Working through swaps in a minibinder against a putative viral acetyltransferase

Target sequence: MLIVEKTIPDHCFALAPKLKSLDRFEIAVLGFDPIHALLLPFRYARPNTCTYTILTKDTNEVVAIFGVIPTKENPKVGYISFLSSDLLEKYYRYFLKGNKRWLAYMEEDYEYLCNYIIAEHKLSIRWLKWQGFIFSKEILVKGVKMYYFYKRLHCAIKLGTQPVLREIGPHWATELNHQG

Starting binder sequence: MENENIESGKATPKRRRILKSWLKKLKPYAEEDNDALHRAYYLKYFLRTGENILKSMGKEIIEYFKEKGVEVEED

Modelled complex:
């Protein structure tokens, strides 16, 4: 039914016009167009960058692209991401069963995983909490409700020795500020 | 300014020739420079769709070539 492959640029090209509206909205709030955002793993590629594409086996349609991009300042700190088309809803149940294994695999190269997510992403937020991610209080970005979330892994970096969160990860994340 | 970053409509034949030229000149740098790699993939996408690139990306690509001392056709 579904297969997982290492992401190639053609997967990004295929997903960009079919990105589900909620993901497209989230990317726009952060100031990017879809293809610019989808190609960031190639711009910030390091040995521990890991990006995977979920495809339908019979038709090779892109369902989602997910992975971790290491930060510029500390390669043991990674931005975890997941972007999908509307096909995800057809395969949601199979996705939940497989994602725990993939998360564990991606965690092996990092001491700290984090990102921002819009509050409307309720199912993703529930899944992230189930996986042990900790969520901030709600913040506002351009009037949109979001959360910062993170997970410390073995040999986690002390937060007091790191730059403020806006300095960790892709450049679009550095524009994100807590409204409080 | 933010709305002016998007150019509506399809890229003209002249624009597409210029984008193809930029892509060809970026390829040698893409093996060792991830900024060039990202820009090359960005151009490849828009050449495939026939749509216009963001104006800011066009400026960044031109600036990249100036920093490398590579002469390119603009516009």

All structures here are computed rather than measured, so read every effect on binding as a prediction.

Problem. Tyr42, in the binder's second helix, rests against the target's Ile35 and His36. Is Y42E predicted to enhance binding?

Solution. No, predicted binding falls sharply, and the mutant has no reliable bound position. Glutamate probably fails because it puts a charge where a broad ring covers a partly greasy surface. The starting design remains the baseline, the best so far.

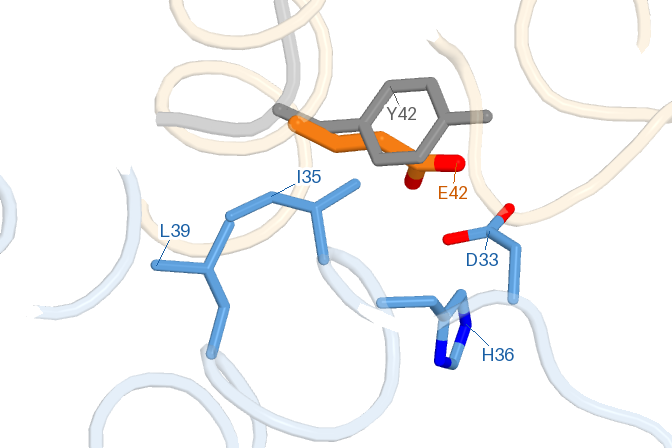
Y42E on the baseline pose near target Ile35 and His36, with the old side chain gray, the new one orange and target residues blue. Throughout, dashed lines are the polar contacts of just the one model drawn; the text goes by what most predictions agree on, which may be fewer bonds.

Problem. On the same helix, binder His38 touches target His36, Leu39 and Arg43 and hydrogen-bonds to the His36 backbone. Binder Tyr41 meets target Pro9, Leu39 and Phe42, and Tyr42 covers target Ile35 and His36. Where does H38Q/Y41A/Y42V land relative to the baseline?

Solution. Far below it in predicted binding, with no dependable placement. Replacing these rings with smaller side chains likely strips away too much contact surface, though no single swap can be blamed.

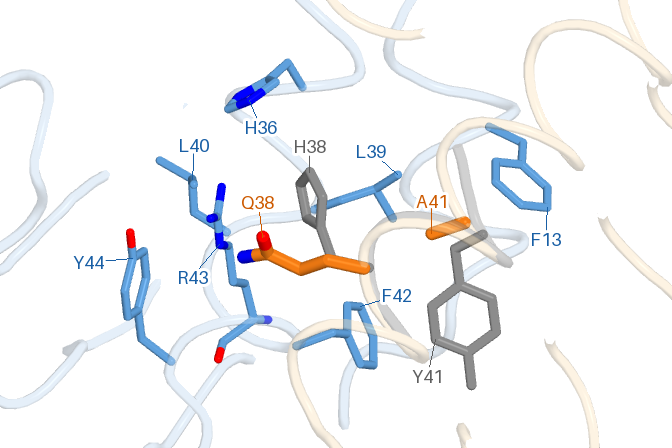
H38Q and Y41A on the baseline pose, near target His36, Leu39, Phe42 and Arg43.

Problem. Binder Asn34, also in the second helix, touches target Arg43 and hydrogen-bonds to the backbone of target Ala45. His38 lies against target His36, Leu39 and Arg43. Is N34L/H38Y predicted to bind more tightly or more loosely than the baseline?

Solution. Much more loosely, and its position on the target is uncertain. Leucine's side chain cannot make asparagine's hydrogen bond, and tyrosine may be too long for its site. Either could be responsible.

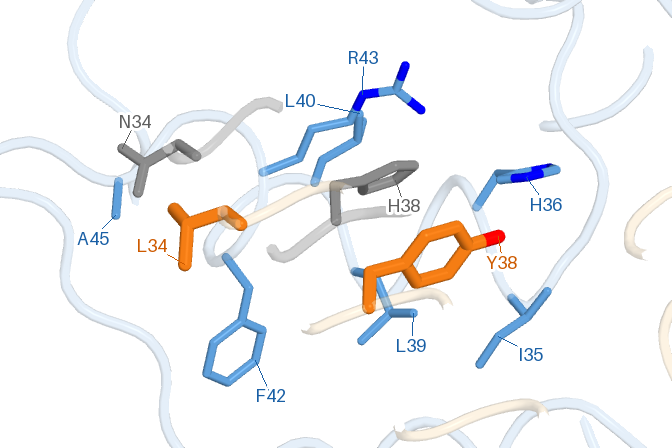
N34L and H38Y near target His36, Leu39, Arg43 and Ala45.

Problem. Binder Tyr41 covers target Pro9, Leu39 and Phe42. A helical turn along, Lys44 touches target Phe13, and Tyr45 contacts target Phe13, Ala16 and Ile35. Would dropping Y41R/K44L/Y45Q from the panel mean missing a better binder?

Solution. No, predicted binding declines steeply, and no convincing complex emerges. Charged arginine and polar glutamine are plausibly poor partners for this hydrophobic patch. The effect of K44L cannot be separated out.

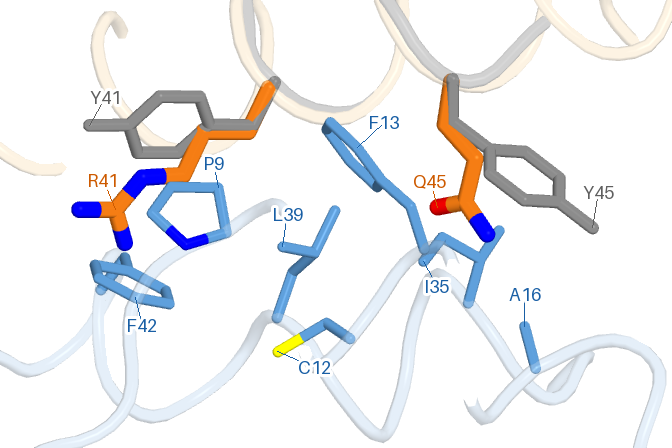
Y41R and Y45Q on the baseline pose, near target Pro9, Phe13, Ile35 and Leu39.

Problem. Binder Asn5 and Ile6 sit in a loop with no lasting target contact, while Leu54, in another loop, leans on target Asp33. Does N5F/I6V/L54S disrupt association?

Solution. No, predicted association improves, and this mutant becomes the baseline. Phe5 and Val6 also lack lasting contacts, and Ser54 only grazes target Asp33. A small polar residue may suit that carboxylate better than leucine does, but the contacts do not clearly explain the gain or assign it to one swap.

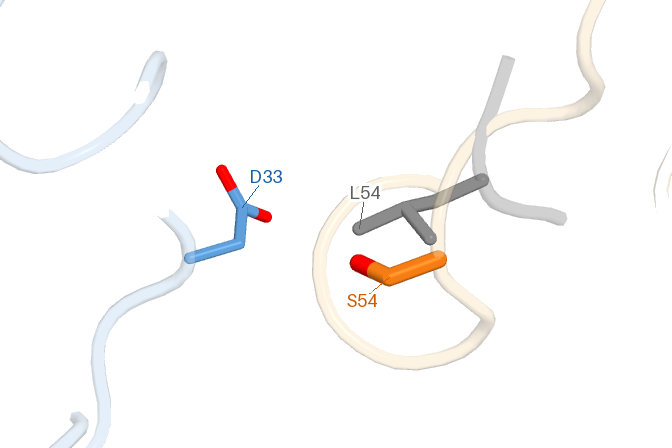
L54S beside target Asp33.

Problem. In the binder's second helix, Asn34 touches target Arg43 and bonds to the Ala45 backbone, and Arg39 sits near the like charge of target Arg43. Binder Arg48 forms a salt bridge with target Asp10 and touches Phe13. Is N34P/R39F/R48K predicted to enhance binding?

Solution. No, it is predicted to reduce binding greatly. The binder shifts, with Pro34 and Phe39 against target Arg43 and Ser54 hydrogen-bonded to target Asp33. However, the Ala45 bond is gone, and Lys48 holds neither Asp10 nor Phe13. Those losses probably outweigh the gains, and proline may also strain the helix.

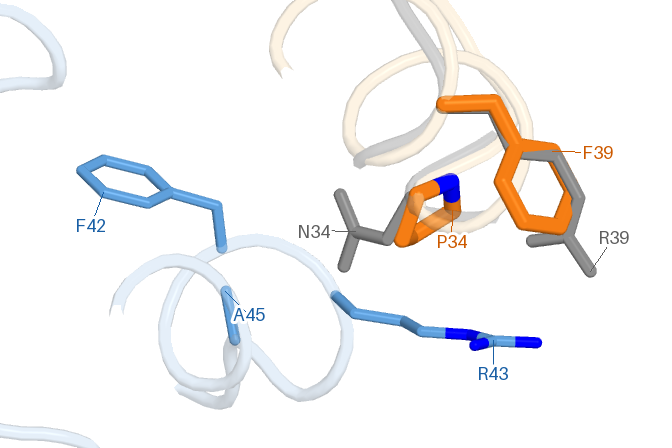
N34P and R39F near target Phe42, Arg43 and Ala45.

Problem. Glu60, in the binder's third helix, only brushes target Arg43. Where does E60G land relative to the baseline?

Solution. Far below it in predicted binding, without a trustworthy pose. So light a contact hardly explains this. Glycine may destabilize the helix, and the swap also removes a negative charge near the target's arginine.

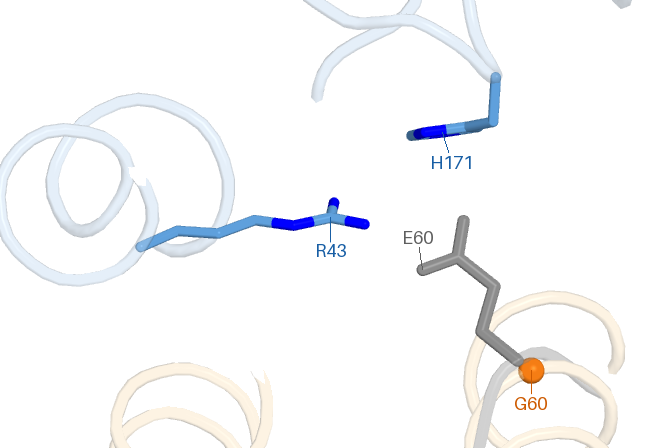
E60G on the baseline pose, near target Arg43 and His171.

Problem. Binder Tyr45 spans target Phe13, Ala16 and Ile35. Is Y45I predicted to bind more tightly or more loosely than the baseline?

Solution. Far more loosely, with no reliable placement. Hydrophobicity alone seems insufficient: short, branched isoleucine probably cannot cover the patch as a flat ring does.

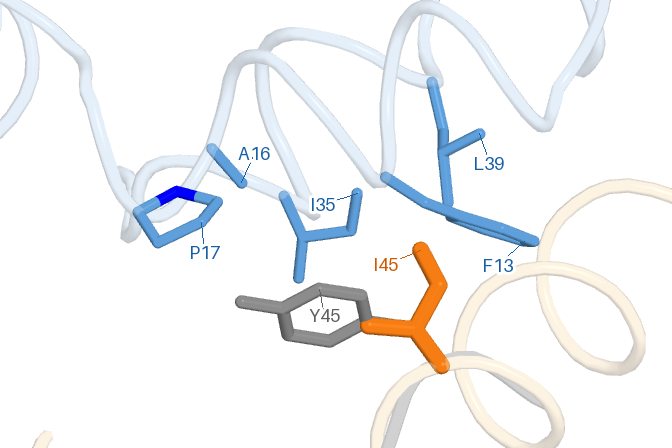
Y45I on the baseline pose, near target Phe13, Ala16 and Ile35.

Problem. Binder Arg39 is close to target Arg43. In the current baseline, Tyr42 touches target Ile35 and His36 and also hydrogen-bonds to target Asp33. Would leaving R39K/Y42E off the panel mean missing a better binder?

Solution. No, predicted binding drops heavily, and the binder finds no settled position. Lysine keeps the positive charge near Arg43, while glutamate removes the ring and may repel Asp33. Y42E was already damaging alone, making it the likelier cause.

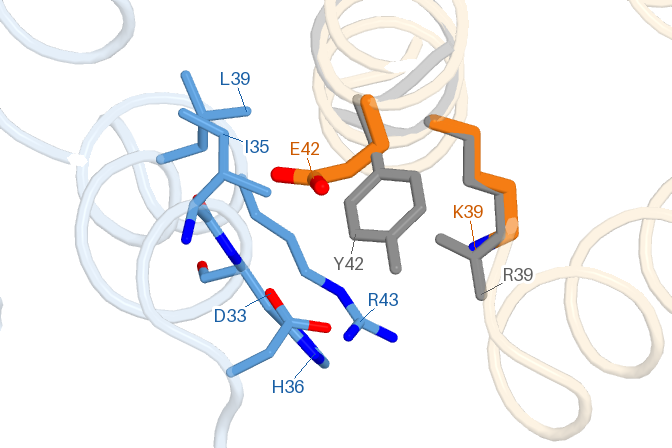
R39K and Y42E on the baseline pose, near target Asp33, Ile35, His36 and Arg43.

Problem. Binder His38 nestles among target His36, Leu39 and Arg43, with a hydrogen bond to the His36 backbone. Does H38F disrupt association?

Solution. No, predicted association is promoted, and H38F joins the baseline. Phenylalanine keeps the same neighbors without the hydrogen bond, suggesting that a nonpolar ring against Leu39 is worth more than that bond. The earlier loss with N34L/H38Y may therefore reflect tyrosine's hydroxyl, the Asn34 swap, or both.

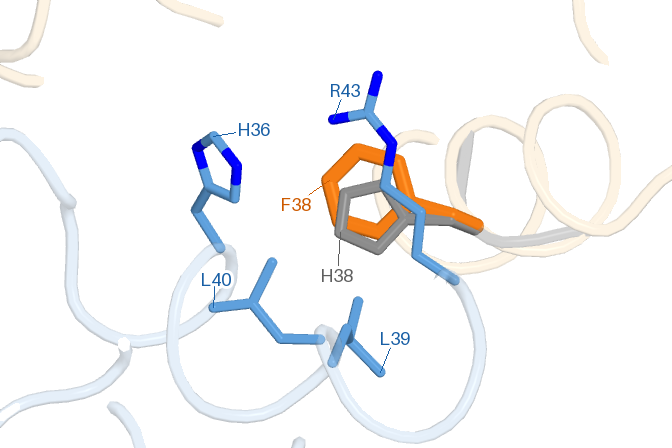
H38F among target His36, Leu39, Leu40 and Arg43.

Problem. Binder Tyr41 lies across target Pro9, Leu39 and Phe42. Is Y41V predicted to enhance binding?

Solution. No, predicted binding is much weaker, and the pose is in doubt. Valine is likely too short to bridge these nonpolar residues, and it is also less comfortable in a helix.

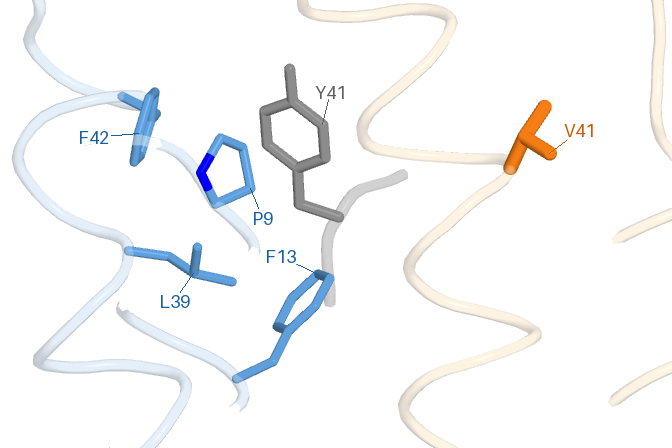
Y41V on the baseline pose, near target Pro9, Leu39 and Phe42.

Problem. Binder Tyr45 still meets target Phe13, Ala16 and Ile35. Where does Y45M land relative to the baseline?

Solution. Far below it in predicted binding. Methionine reaches Phe13 and Ile35 but misses Ala16, the binder moves, and its Lys44 loses hold of target Phe13. Taken with Y45I, this suggests the site needs a ring's breadth and rigidity.

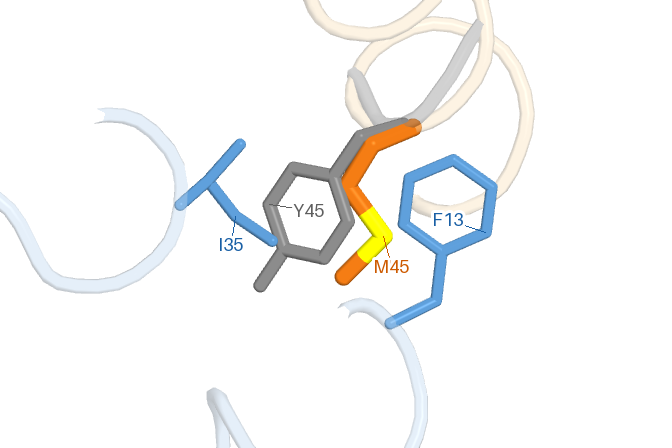
Y45M near target Phe13 and Ile35, with the old binder laid onto the new pose.

Problem. Binder Tyr41 contacts target Pro9, Leu39 and Phe42, while Tyr42 contacts target Ile35 and His36 and bonds to Asp33. Is Y41Q/Y42W predicted to bind more tightly or more loosely than the baseline?

Solution. Much more loosely. Gln41 loses target Phe42, and Trp42 retains only target His36. In the shifted pose, binder Phe38 gains target Leu40 and binder Ser54 and Met57 engage target Asp33, but Asn34 slips off target Arg43. The new contacts apparently cannot replace the fit of the tyrosines, although the swaps' separate effects are unknown.

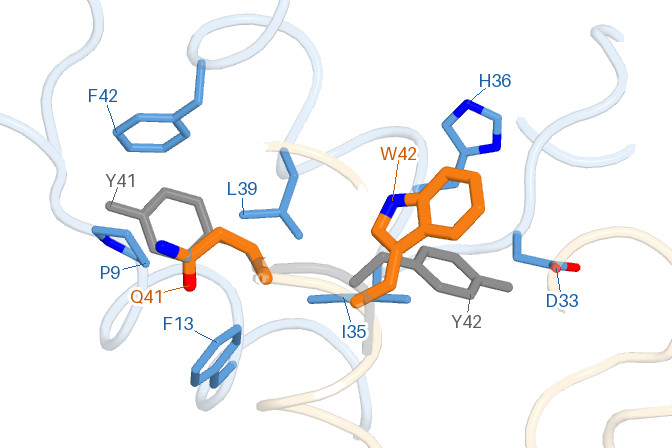
Y41Q and Y42W near target Pro9, Asp33, Ile35, His36, Leu39 and Phe42.

Problem. Binder Arg39 faces the like charge of target Arg43, and Val70, in a binder loop, has no lasting target contact. Would dropping R39F/V70I mean missing a better binder?

Solution. Yes, it is predicted to bind better and becomes the baseline. Phe39 lies against target Arg43, while Ile70 makes no lasting contact. Trading charge repulsion for a ring that can pair with arginine is the plausible reason, though a contribution from V70I cannot be excluded.

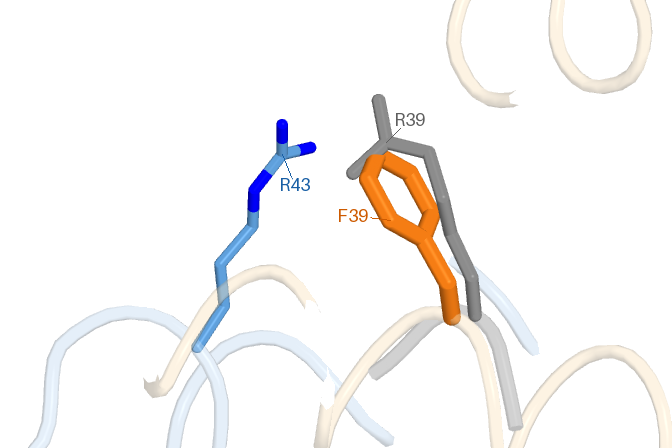
R39F beside target Arg43.

Problem. Pro28, in the binder's first helix, has no lasting target contact. Asn34 touches target Arg43 and bonds to the Ala45 backbone, and Arg48 engages target Asp10 and Phe13. Does P28K/N34P/R48K disrupt association?

Solution. Yes, predicted association weakens, so the baseline stands. Lys28 stays clear of the target, Pro34 keeps Arg43 but loses the hydrogen bond, and Lys48 loses its hold on Asp10 and Phe13. The same losses appeared in N34P/R39F/R48K, which points to one or both of the shared swaps.

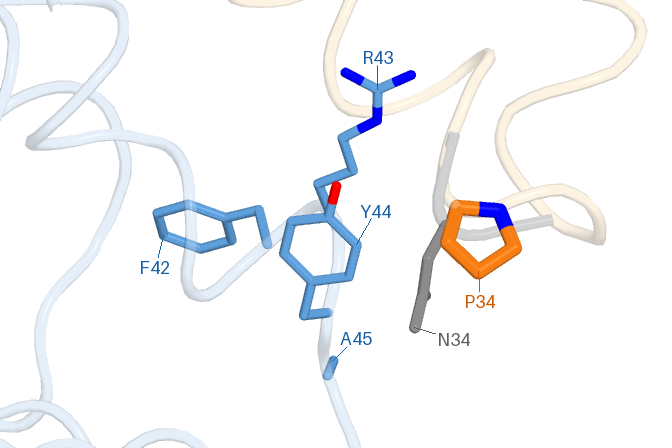
N34P near target Phe42, Arg43, Tyr44 and Ala45.

The best design carries N5F/I6V/H38F/R39F/L54S/V70I and is predicted to bind far better than the start. In its confidently modeled interface, binder Phe5 touches target Ala28, and binder Glu60 forms a salt bridge with target Arg43.

Final binder sequence: MENEFVESGKATPKRRRILKSWLKKLKPYAEEDNDALFFAYYLKYFLRTGENISKSMGKEIIEYFKEKGIEVEED

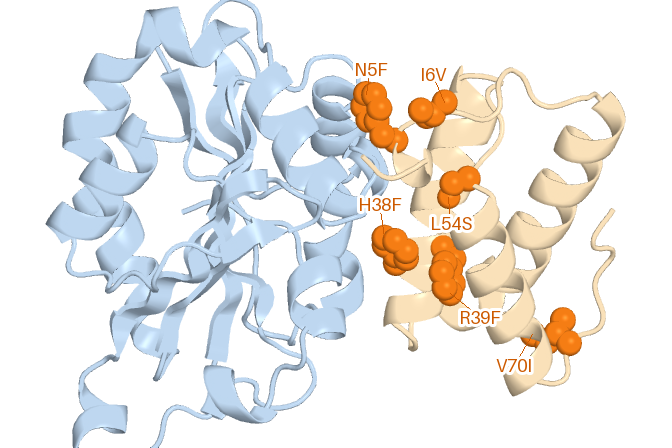
The final complex, with the target pale blue, the binder pale orange and side chains that differ from the start as orange spheres.

For this target, the predictions favor a binder helix with an aromatic face. They favor phenylalanine at binder position 38 against target Leu39, tyrosine at 41 over target Pro9, Leu39 and Phe42, tyrosine at 42 by target Asp33, Ile35 and His36, and tyrosine at 45 across target Phe13, Ala16 and Ile35. Around target Arg43, they favor the binder's acidic Asp35 and Glu60, and probably phenylalanine over a positive charge at 39. Binder Asn34 and Arg48 appear worth keeping for their bonds to target Ala45 and Asp10, though neither is tested alone. The predictions disfavor smaller, flexible or charged replacements for the tyrosines, and glycine at binder position 60.